The target is a protein from an unclassified Candidatus Accumulibacter that contains a siroheme decarboxylase AsnC-like ligand binding domain.

Target sequence: MGGAFVLAAMAVPESDWLRVRAIVDSLPEVAHNYRRESDRNSAFNMWFVLATESAAGIAAAIGRIEERSGLPVFAFPKLREYFVEMKLAVRT

The binder is a 116-residue nanobody, starting from: QVQLQESGGGLVQAGGSLRLSCAASGNTSSINKTGWYRQAPGKEREFVAGIGDVRTFYADSVKGRFTISRDNAKNTVYLQMNSLKPEDTAVYYCAAFGADYPGLYWGQGTQVTVSS

Here is the predicted structure of the unmutated complex.
């Protein structure tokens, strides 16, 4: 697996949780699907990594999840840049 | 940084209409999706509607009554709310999600109150 990695998040109502988790887990592109408790100002409670051989595969996977779930997927396409930004913030 | 300003909330009778606006400023080119959430007293914040480059999204409870739209020239997203019901009463929040760092930007919220 070389190519594209994307950190993704969704704000999933509790009544839809099992249905949406099954949709997301059904995709072979999905890795590391985990739940985080949302805080007072954040709605994101479902997090997963999309990993494919290309950026086009990432967009296709996002589209399938959105179409099947009816909920938006929020994507952060540069996982390496995400980690670099976290390291810089910690140093300050 | 992205700043969001909601407007258009208020008091309306059941069956009425309101149009909410969410004006974005700052680094708006980094926004991936914009959406509306709402929170009634004692309830969790829930998704209402969203708009991205390809799709619009609606919660089942508002489909056919609410319409989300975007004016890119004004960096503004609208929520047209028709056939309002008392159960639509909530603080409505605009949210924008950037593609750079996992985080979100929220507006301060605008109160919508629907009386019977």
């Amino acid at each position: 697996m070389g190519g594209a990695f994307v950190l993704a998040a969704m704000a999933v109502p509790e009544s839809d949780w099992l249905r949406v988790r099954a949709i997301v887990d059904s995709l072979p592109e999905v890795a590391h699907n985990y739940r985080r408790e949302s805080d007072r100002n954040s709605a994101f409670n479902m997090w997963f990594v999309l990993a494919t051989e290309s950026a086009a595969g990432i967009a296709a996977a996002i589209g399938r999840i959105e179409e099947r779930s009816g909920l938006p997927v929020f994507a952060f396409p540069k996982l390496r840049e995400y980690f670099v930004e976290m390291k810089l913030a910690v140093r300050t | 940084q992205v700043q969001l300003q909601e407007s258009g909330g208020g008091l309306v009778q059941a069956g009425g209409s309101l149009r909410l606006s969410c004006a974005a400023s700052g680094n708006t080119s980094s926004i991936n999706k914009t959406g509306w959430y709402r929170q009634a007293p004692g309830k969790e914040r829930e998704f209402v509607a969203g708009i991205g480059d390809v799709r619009t999204f609606y919660a089942d409870s508002v489909k056919g009554r609410f319409t989300i739209s975007r004016d890119n020239a004004k960096n503004t997203v609208y929520l047209q709310m028709n056939s309002l019901k008392p159960e639509d009463t909530a603080v409505y929040y605009c949210a924008a999600f950037g593609a750079d760092y996992p985080g979100l930007y929220w507006g301060q919220g605008t109160q919508v109150t629907v009386s019977s």

The site includes the target's largely hydrophobic G70–L79 loop, its N41–F44 loop and a helix bearing E66. Numbering is sequential along each chain, with no antibody scheme. Every structure and binding outcome here is a computational prediction, unconfirmed by measurement. Each variant makes substitutions in the parent sequence, the best binder so far.

## Variant 1

Problem: Where does F57Y/F97A/D100G stand relative to the parent sequence?

Solution: Behind it in predicted binding. CDR2 gains a hydroxyl, while CDR3 loses a ring and a charge. Neither design has a reliable placement, so contacts offer no explanation.

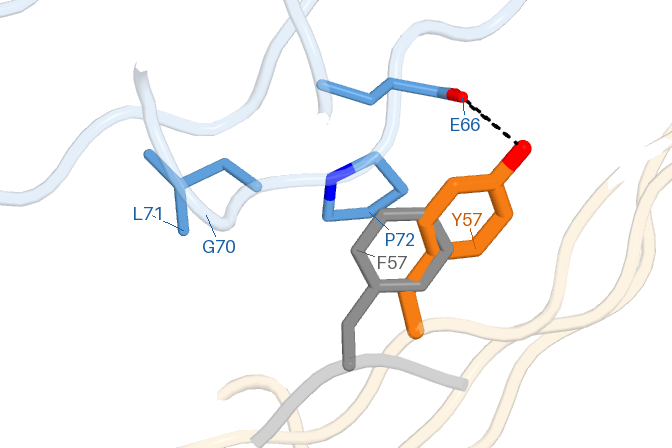
F57Y with target E66, G70, L71 and P72; the old side chain is gray, the new one orange and target residues blue. Only one of the repeated predictions is pictured each time, with dashes for its possible hydrogen bonds; the text counts only contacts that most of the models share.

## Variant 2

Problem: Is P102L worth synthesizing for tighter binding?

Solution: No, it is predicted to bind worse. Losing proline may loosen CDR3, but neither design docks convincingly enough to tell.

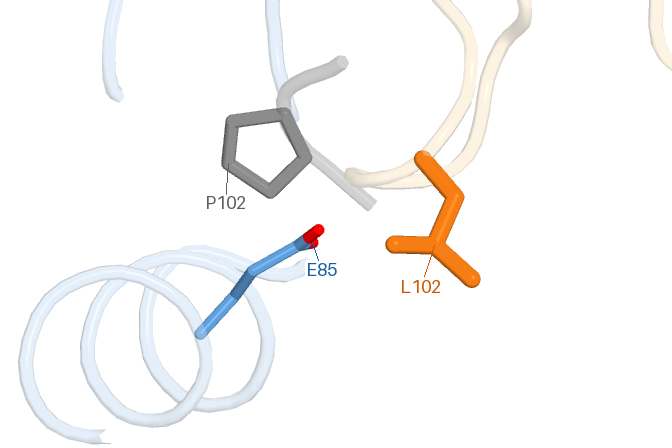
P102L with target E85, the old binder laid onto the new pose.

## Variant 3

Problem: Does R55G weaken binding?

Solution: Yes, by prediction. CDR2 loses a positive charge and gains flexibility, with the binding geometry still uncertain.

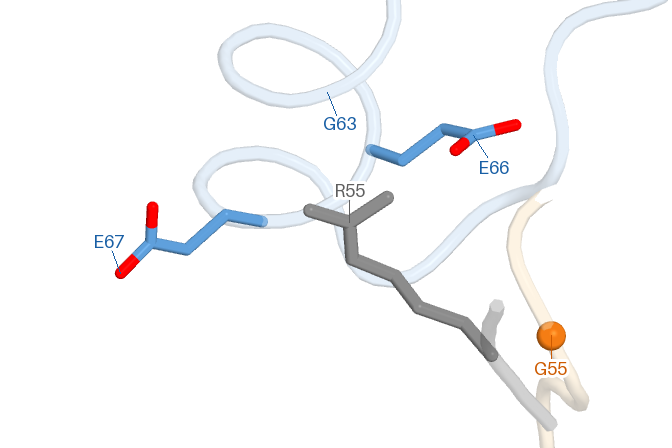
R55G with target G63, E66 and E67.

## Variant 4

Problem: How does K33I/F57H compare with the parent sequence?

Solution: It trails in predicted binding. CDR1 loses a charge and CDR2 takes a more polar ring, but no dependable contacts explain the result.

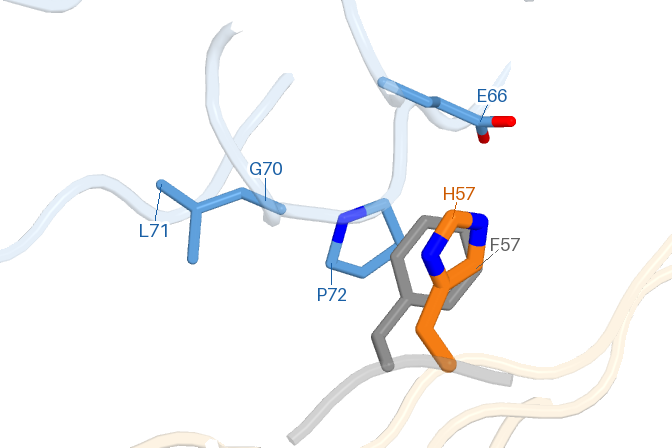
F57H with target E66, G70, L71 and P72.

## Variant 5

Problem: Is F57L/F97Y/A99F worth making for tighter binding?

Solution: Likely yes: predicted binding improves, and it becomes the parent sequence. A credible complex emerges, with L57 in CDR2 against target E66 and P72. In CDR3, Y97 lies along target F74, A75 and F76 and hydrogen-bonds to the A75 backbone, while F99 meets target P77. These side chains plausibly suit the hydrophobic loop, though none earns individual credit.

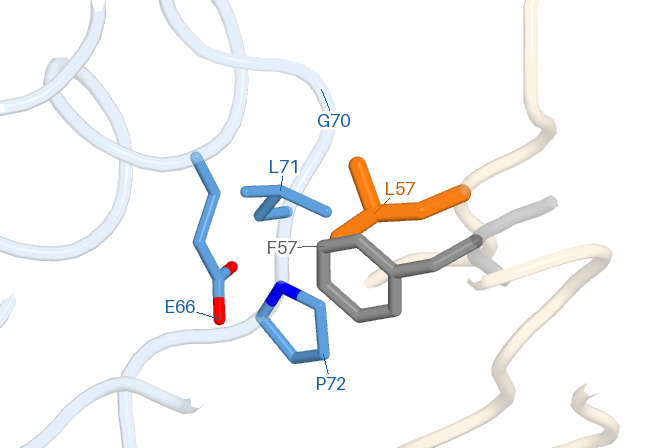
F57L with target E66, G70, L71 and P72.

## Variant 6

Problem: Does L57F/Y97A weaken binding?

Solution: Yes, it is predicted to. F57 adds contact with target L71, but A97 touches only target F74 and loses the backbone hydrogen bond. Binder F47 and P102 also lose contacts. Gains elsewhere, including a bond from binder N32 to target A75, apparently cannot compensate.

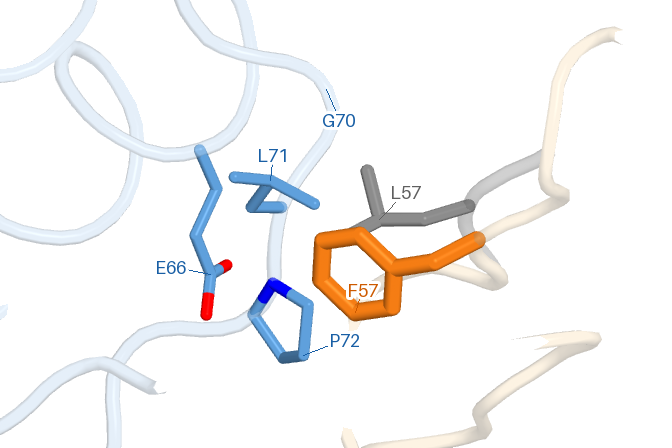
L57F with target E66, G70, L71 and P72.

## Variant 7

Problem: Where does D100G/L104Y stand against the parent sequence?

Solution: Far behind in predicted binding, with no reliable placement. In the parent's CDR3, D100 only grazes target Y82, while L104 rests against target F44 and F74. Tyrosine may crowd those rings, or glycine may loosen the loop.

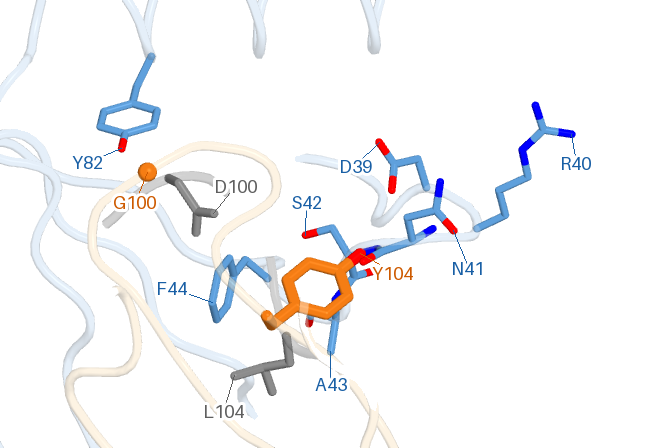
D100G/L104Y laid onto the earlier pose, with target D39–F44 and Y82.

## Variant 8

Problem: For tighter binding, is L57V/Y97F/Y101F worth synthesizing?

Solution: No, it is expected to bind far worse, and its position becomes uncertain. Valine shortens the side chain that meets target E66 and P72. In the parent, Y97 and Y101 hydrogen-bond to the target backbone at A75 and N41, respectively, so removing their hydroxyls may cost two anchors.

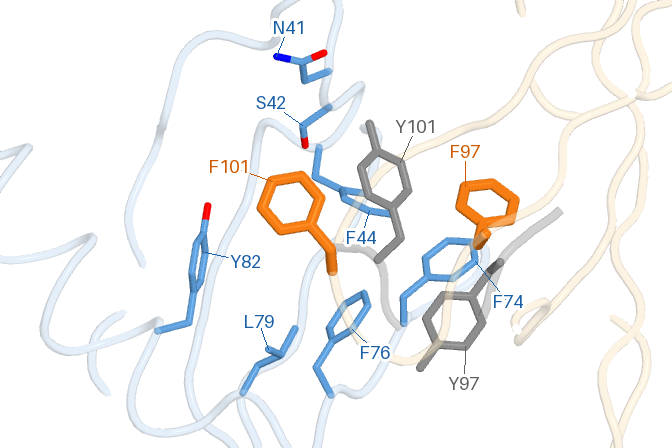
Y97F/Y101F with target residues including N41, F44, F74 and F76.

## Variant 9

Problem: Does R55S/F99A/L104W weaken binding?

Solution: Yes, sharply in the prediction, leaving no convincing complex. Serine cannot reproduce the salt bridge from R55 to target E66, alanine offers target P77 less surface, and tryptophan may be too bulky beside target F44 and F74. Their effects cannot be separated.

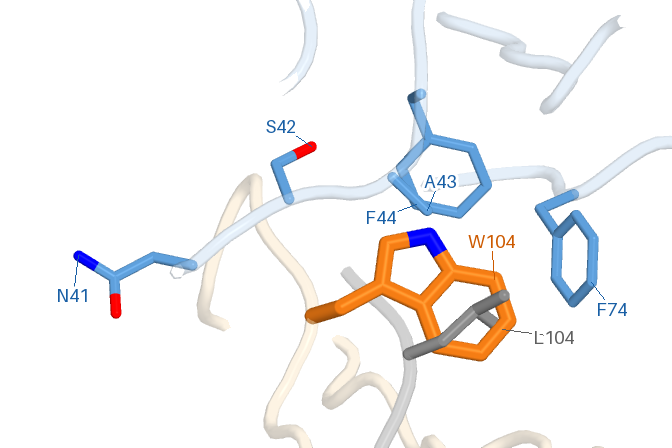
L104W with target N41–F44 and F74.

## Variant 10

Problem: Where does K33E/R55Y/Y101Q fall relative to the parent sequence?

Solution: Far behind in computed binding, without a dependable placement. The parent's K33 and R55 both form salt bridges with target E66, while K33 and Y101 bond to the target backbone at V73 and N41, respectively. Removing both positive charges and adding a negative one plausibly turns attraction into repulsion.

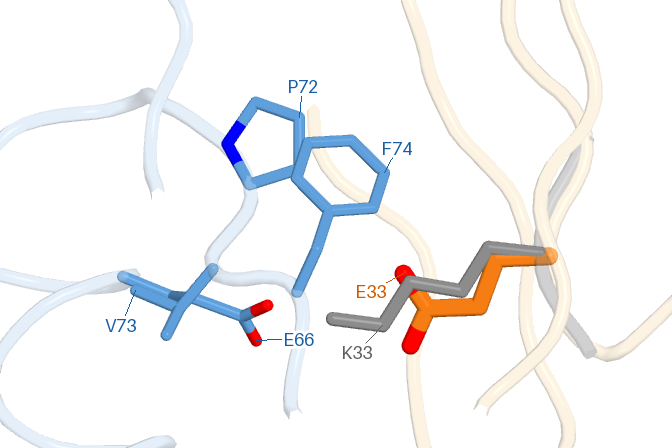
K33E laid onto the earlier pose, with target E66 and P72–F74.

## Variant 11

Problem: Is Y97F worth making to tighten binding?

Solution: No, predicted binding is far worse, and the binder no longer docks convincingly. Only a hydroxyl is removed, which suggests that its hydrogen bond to the target A75 backbone holds the ring in place along target F74 and F76.

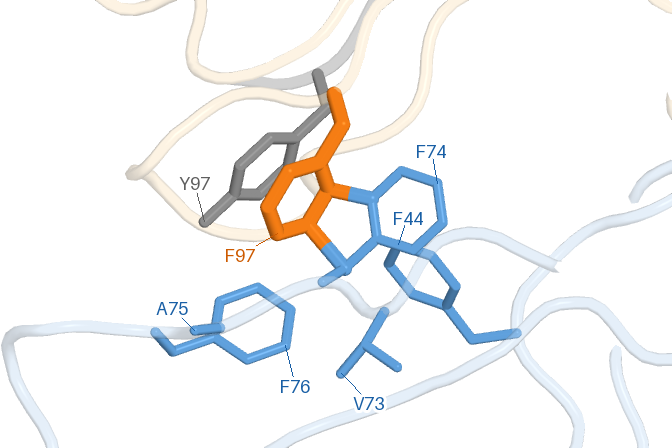
Y97F with target F44 and V73–F76.

## Variant 12

Problem: Does D100N/L104Q weaken binding?

Solution: Yes, the predicted loss is large, and no reliable complex remains. Polar glutamine probably suits target F44 and F74 less well than leucine does, although neutralizing the peripheral binder residue D100 may contribute.

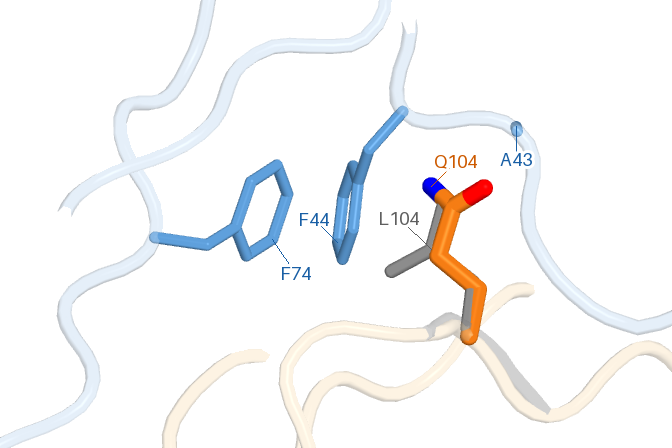
L104Q laid onto the earlier pose, with target A43, F44 and F74.

## Variant 13

Problem: How does F99A/G103N compare with the parent sequence?

Solution: It is ahead in predicted binding and is carried forward. Where G103 only brushes the target's N41–F44 loop, N103 hydrogen-bonds to the backbone at N41 and A43 and rests against S42. A99 just skims target P77, and binder P102 leaves target Y82, while binder K33 gains contact with target F74. The new bonds plausibly outweigh the lost packing, though neither substitution is tested alone.

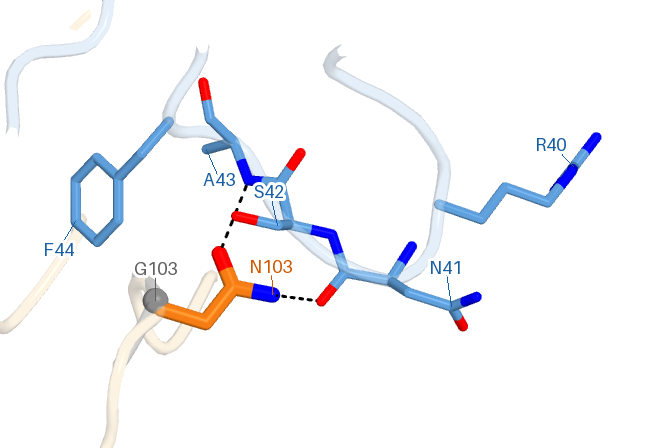
G103N with target R40–F44.

## Variant 14

Problem: Is Y97V worth synthesizing if the goal is tighter binding?

Solution: No, it is predicted to bind far worse. Valine contacts target F44, F74 and F76 but loses the hydrogen bond to A75, and binder N103 loses its hold on target N41 and S42. Hydrophobic contact alone again seems insufficient.

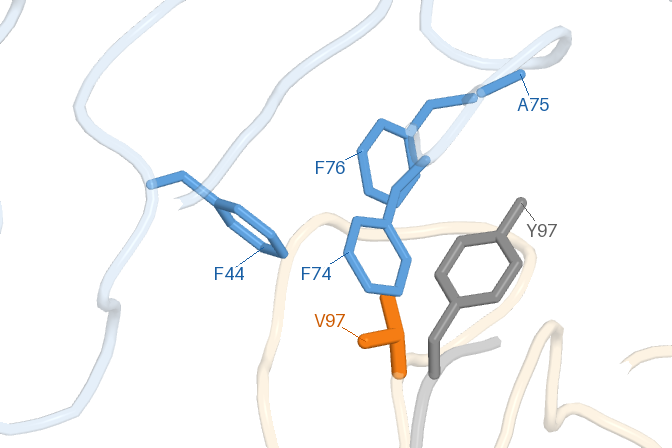
Y97V with target F44 and F74–F76.

## Variant 15

Problem: Does R55E/A99L/L104T weaken binding?

Solution: Yes, greatly by prediction, and the placement becomes uncertain. E55 may repel target E66, arginine's former partner, and T104 offers target F44 and F74 less hydrophobic surface. L99 adds bulk near target P77, with an unknown share in the result.

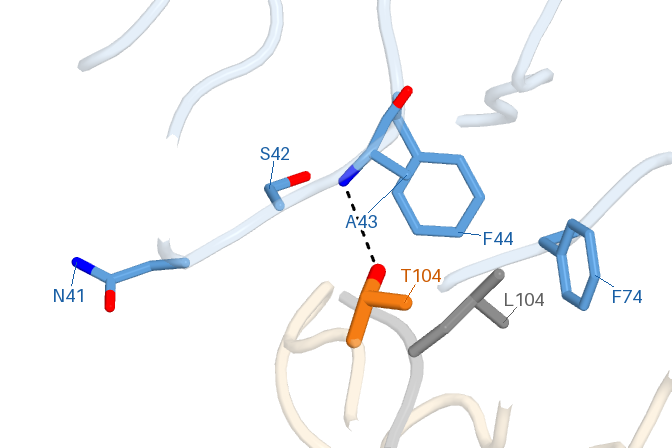
L104T with target N41–F44 and F74.

## Variant 16

Problem: Where does N32E stand relative to the parent sequence?

Solution: Ahead in predicted binding, so it becomes the new parent. Neither residue at this CDR1 position touches the target consistently, and contacts do not explain the gain.

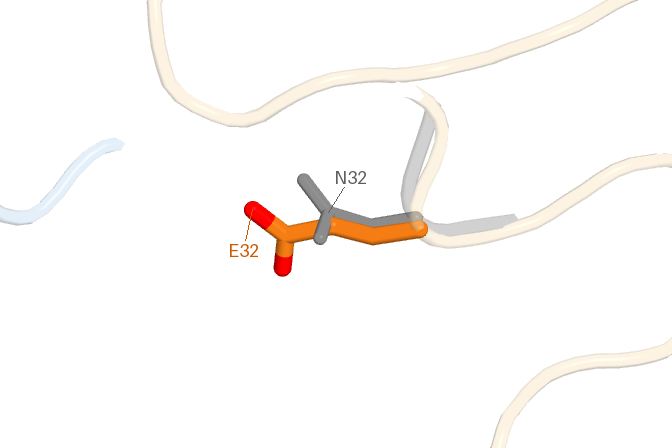
N32E, with no target residue close enough to draw.

## Variant 17

Problem: Is R55N/D100A/Y101F worth making for tighter binding?

Solution: No, it is expected to bind far worse. N55 only grazes target E66, where arginine forms a salt bridge, and binder K33 loses contact with target F74. Position 100 gives up faint contacts with target K78 and L79, while 101 still brushes target F76. The lost salt bridge is a plausible cause, though it is not isolated.

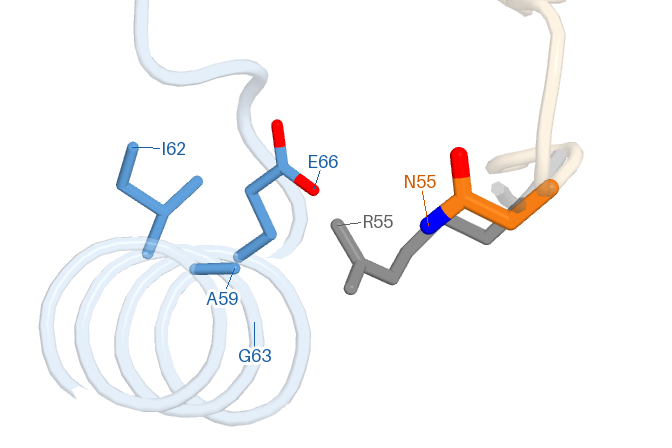
R55N with target A59, I62, G63 and E66.

## What the target wants

The best design is variant 16, carrying N32E/F57L/F97Y/G103N, with position 99 back at alanine. Its predicted binding is far better than that of the start, and its interface is modelled with moderate confidence.

Final sequence: QVQLQESGGGLVQAGGSLRLSCAASGNTSSIEKTGWYRQAPGKEREFVAGIGDVRTLYADSVKGRFTISRDNAKNTVYLQMNSLKPEDTAVYYCAAYGADYPNLYWGQGTQVTVSS

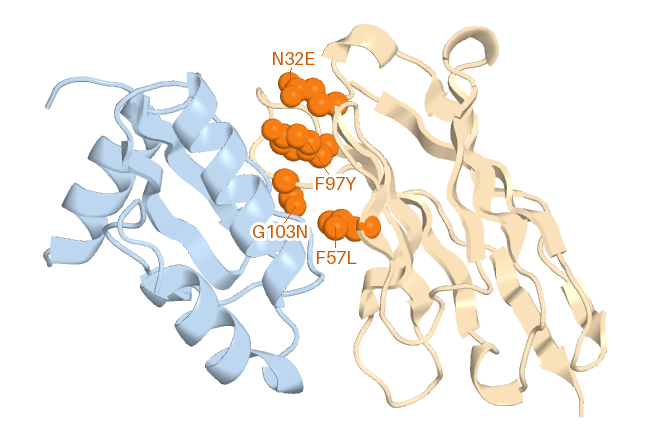
The final complex, with the target pale blue, the binder pale orange and side chains that differ from the start as orange spheres.

The predictions favor hydrophobic packing anchored by hydrogen bonds to the target's loop backbones. The clearest case is tyrosine at binder position 97, whose ring lies along target F74–F76 while its hydroxyl appears to supply the bond to A75. Asparagine at 103, tested together with alanine at 99, bonds similarly to the target's N41–F44 loop.

Mostly on the evidence of combined substitutions, they also favor positive K33 and R55 facing target E66, leucine at 57 against target P72, and leucine at 104 against target F44 and F74. Binder P102 and the untested framework residues E44 and F47 complete the interface, while E32 is favored for reasons unknown.

The predictions argue against removing the hydroxyl at binder position 97, neutralizing or reversing the charges at 33 and 55, and placing bulkier or more polar side chains at 104.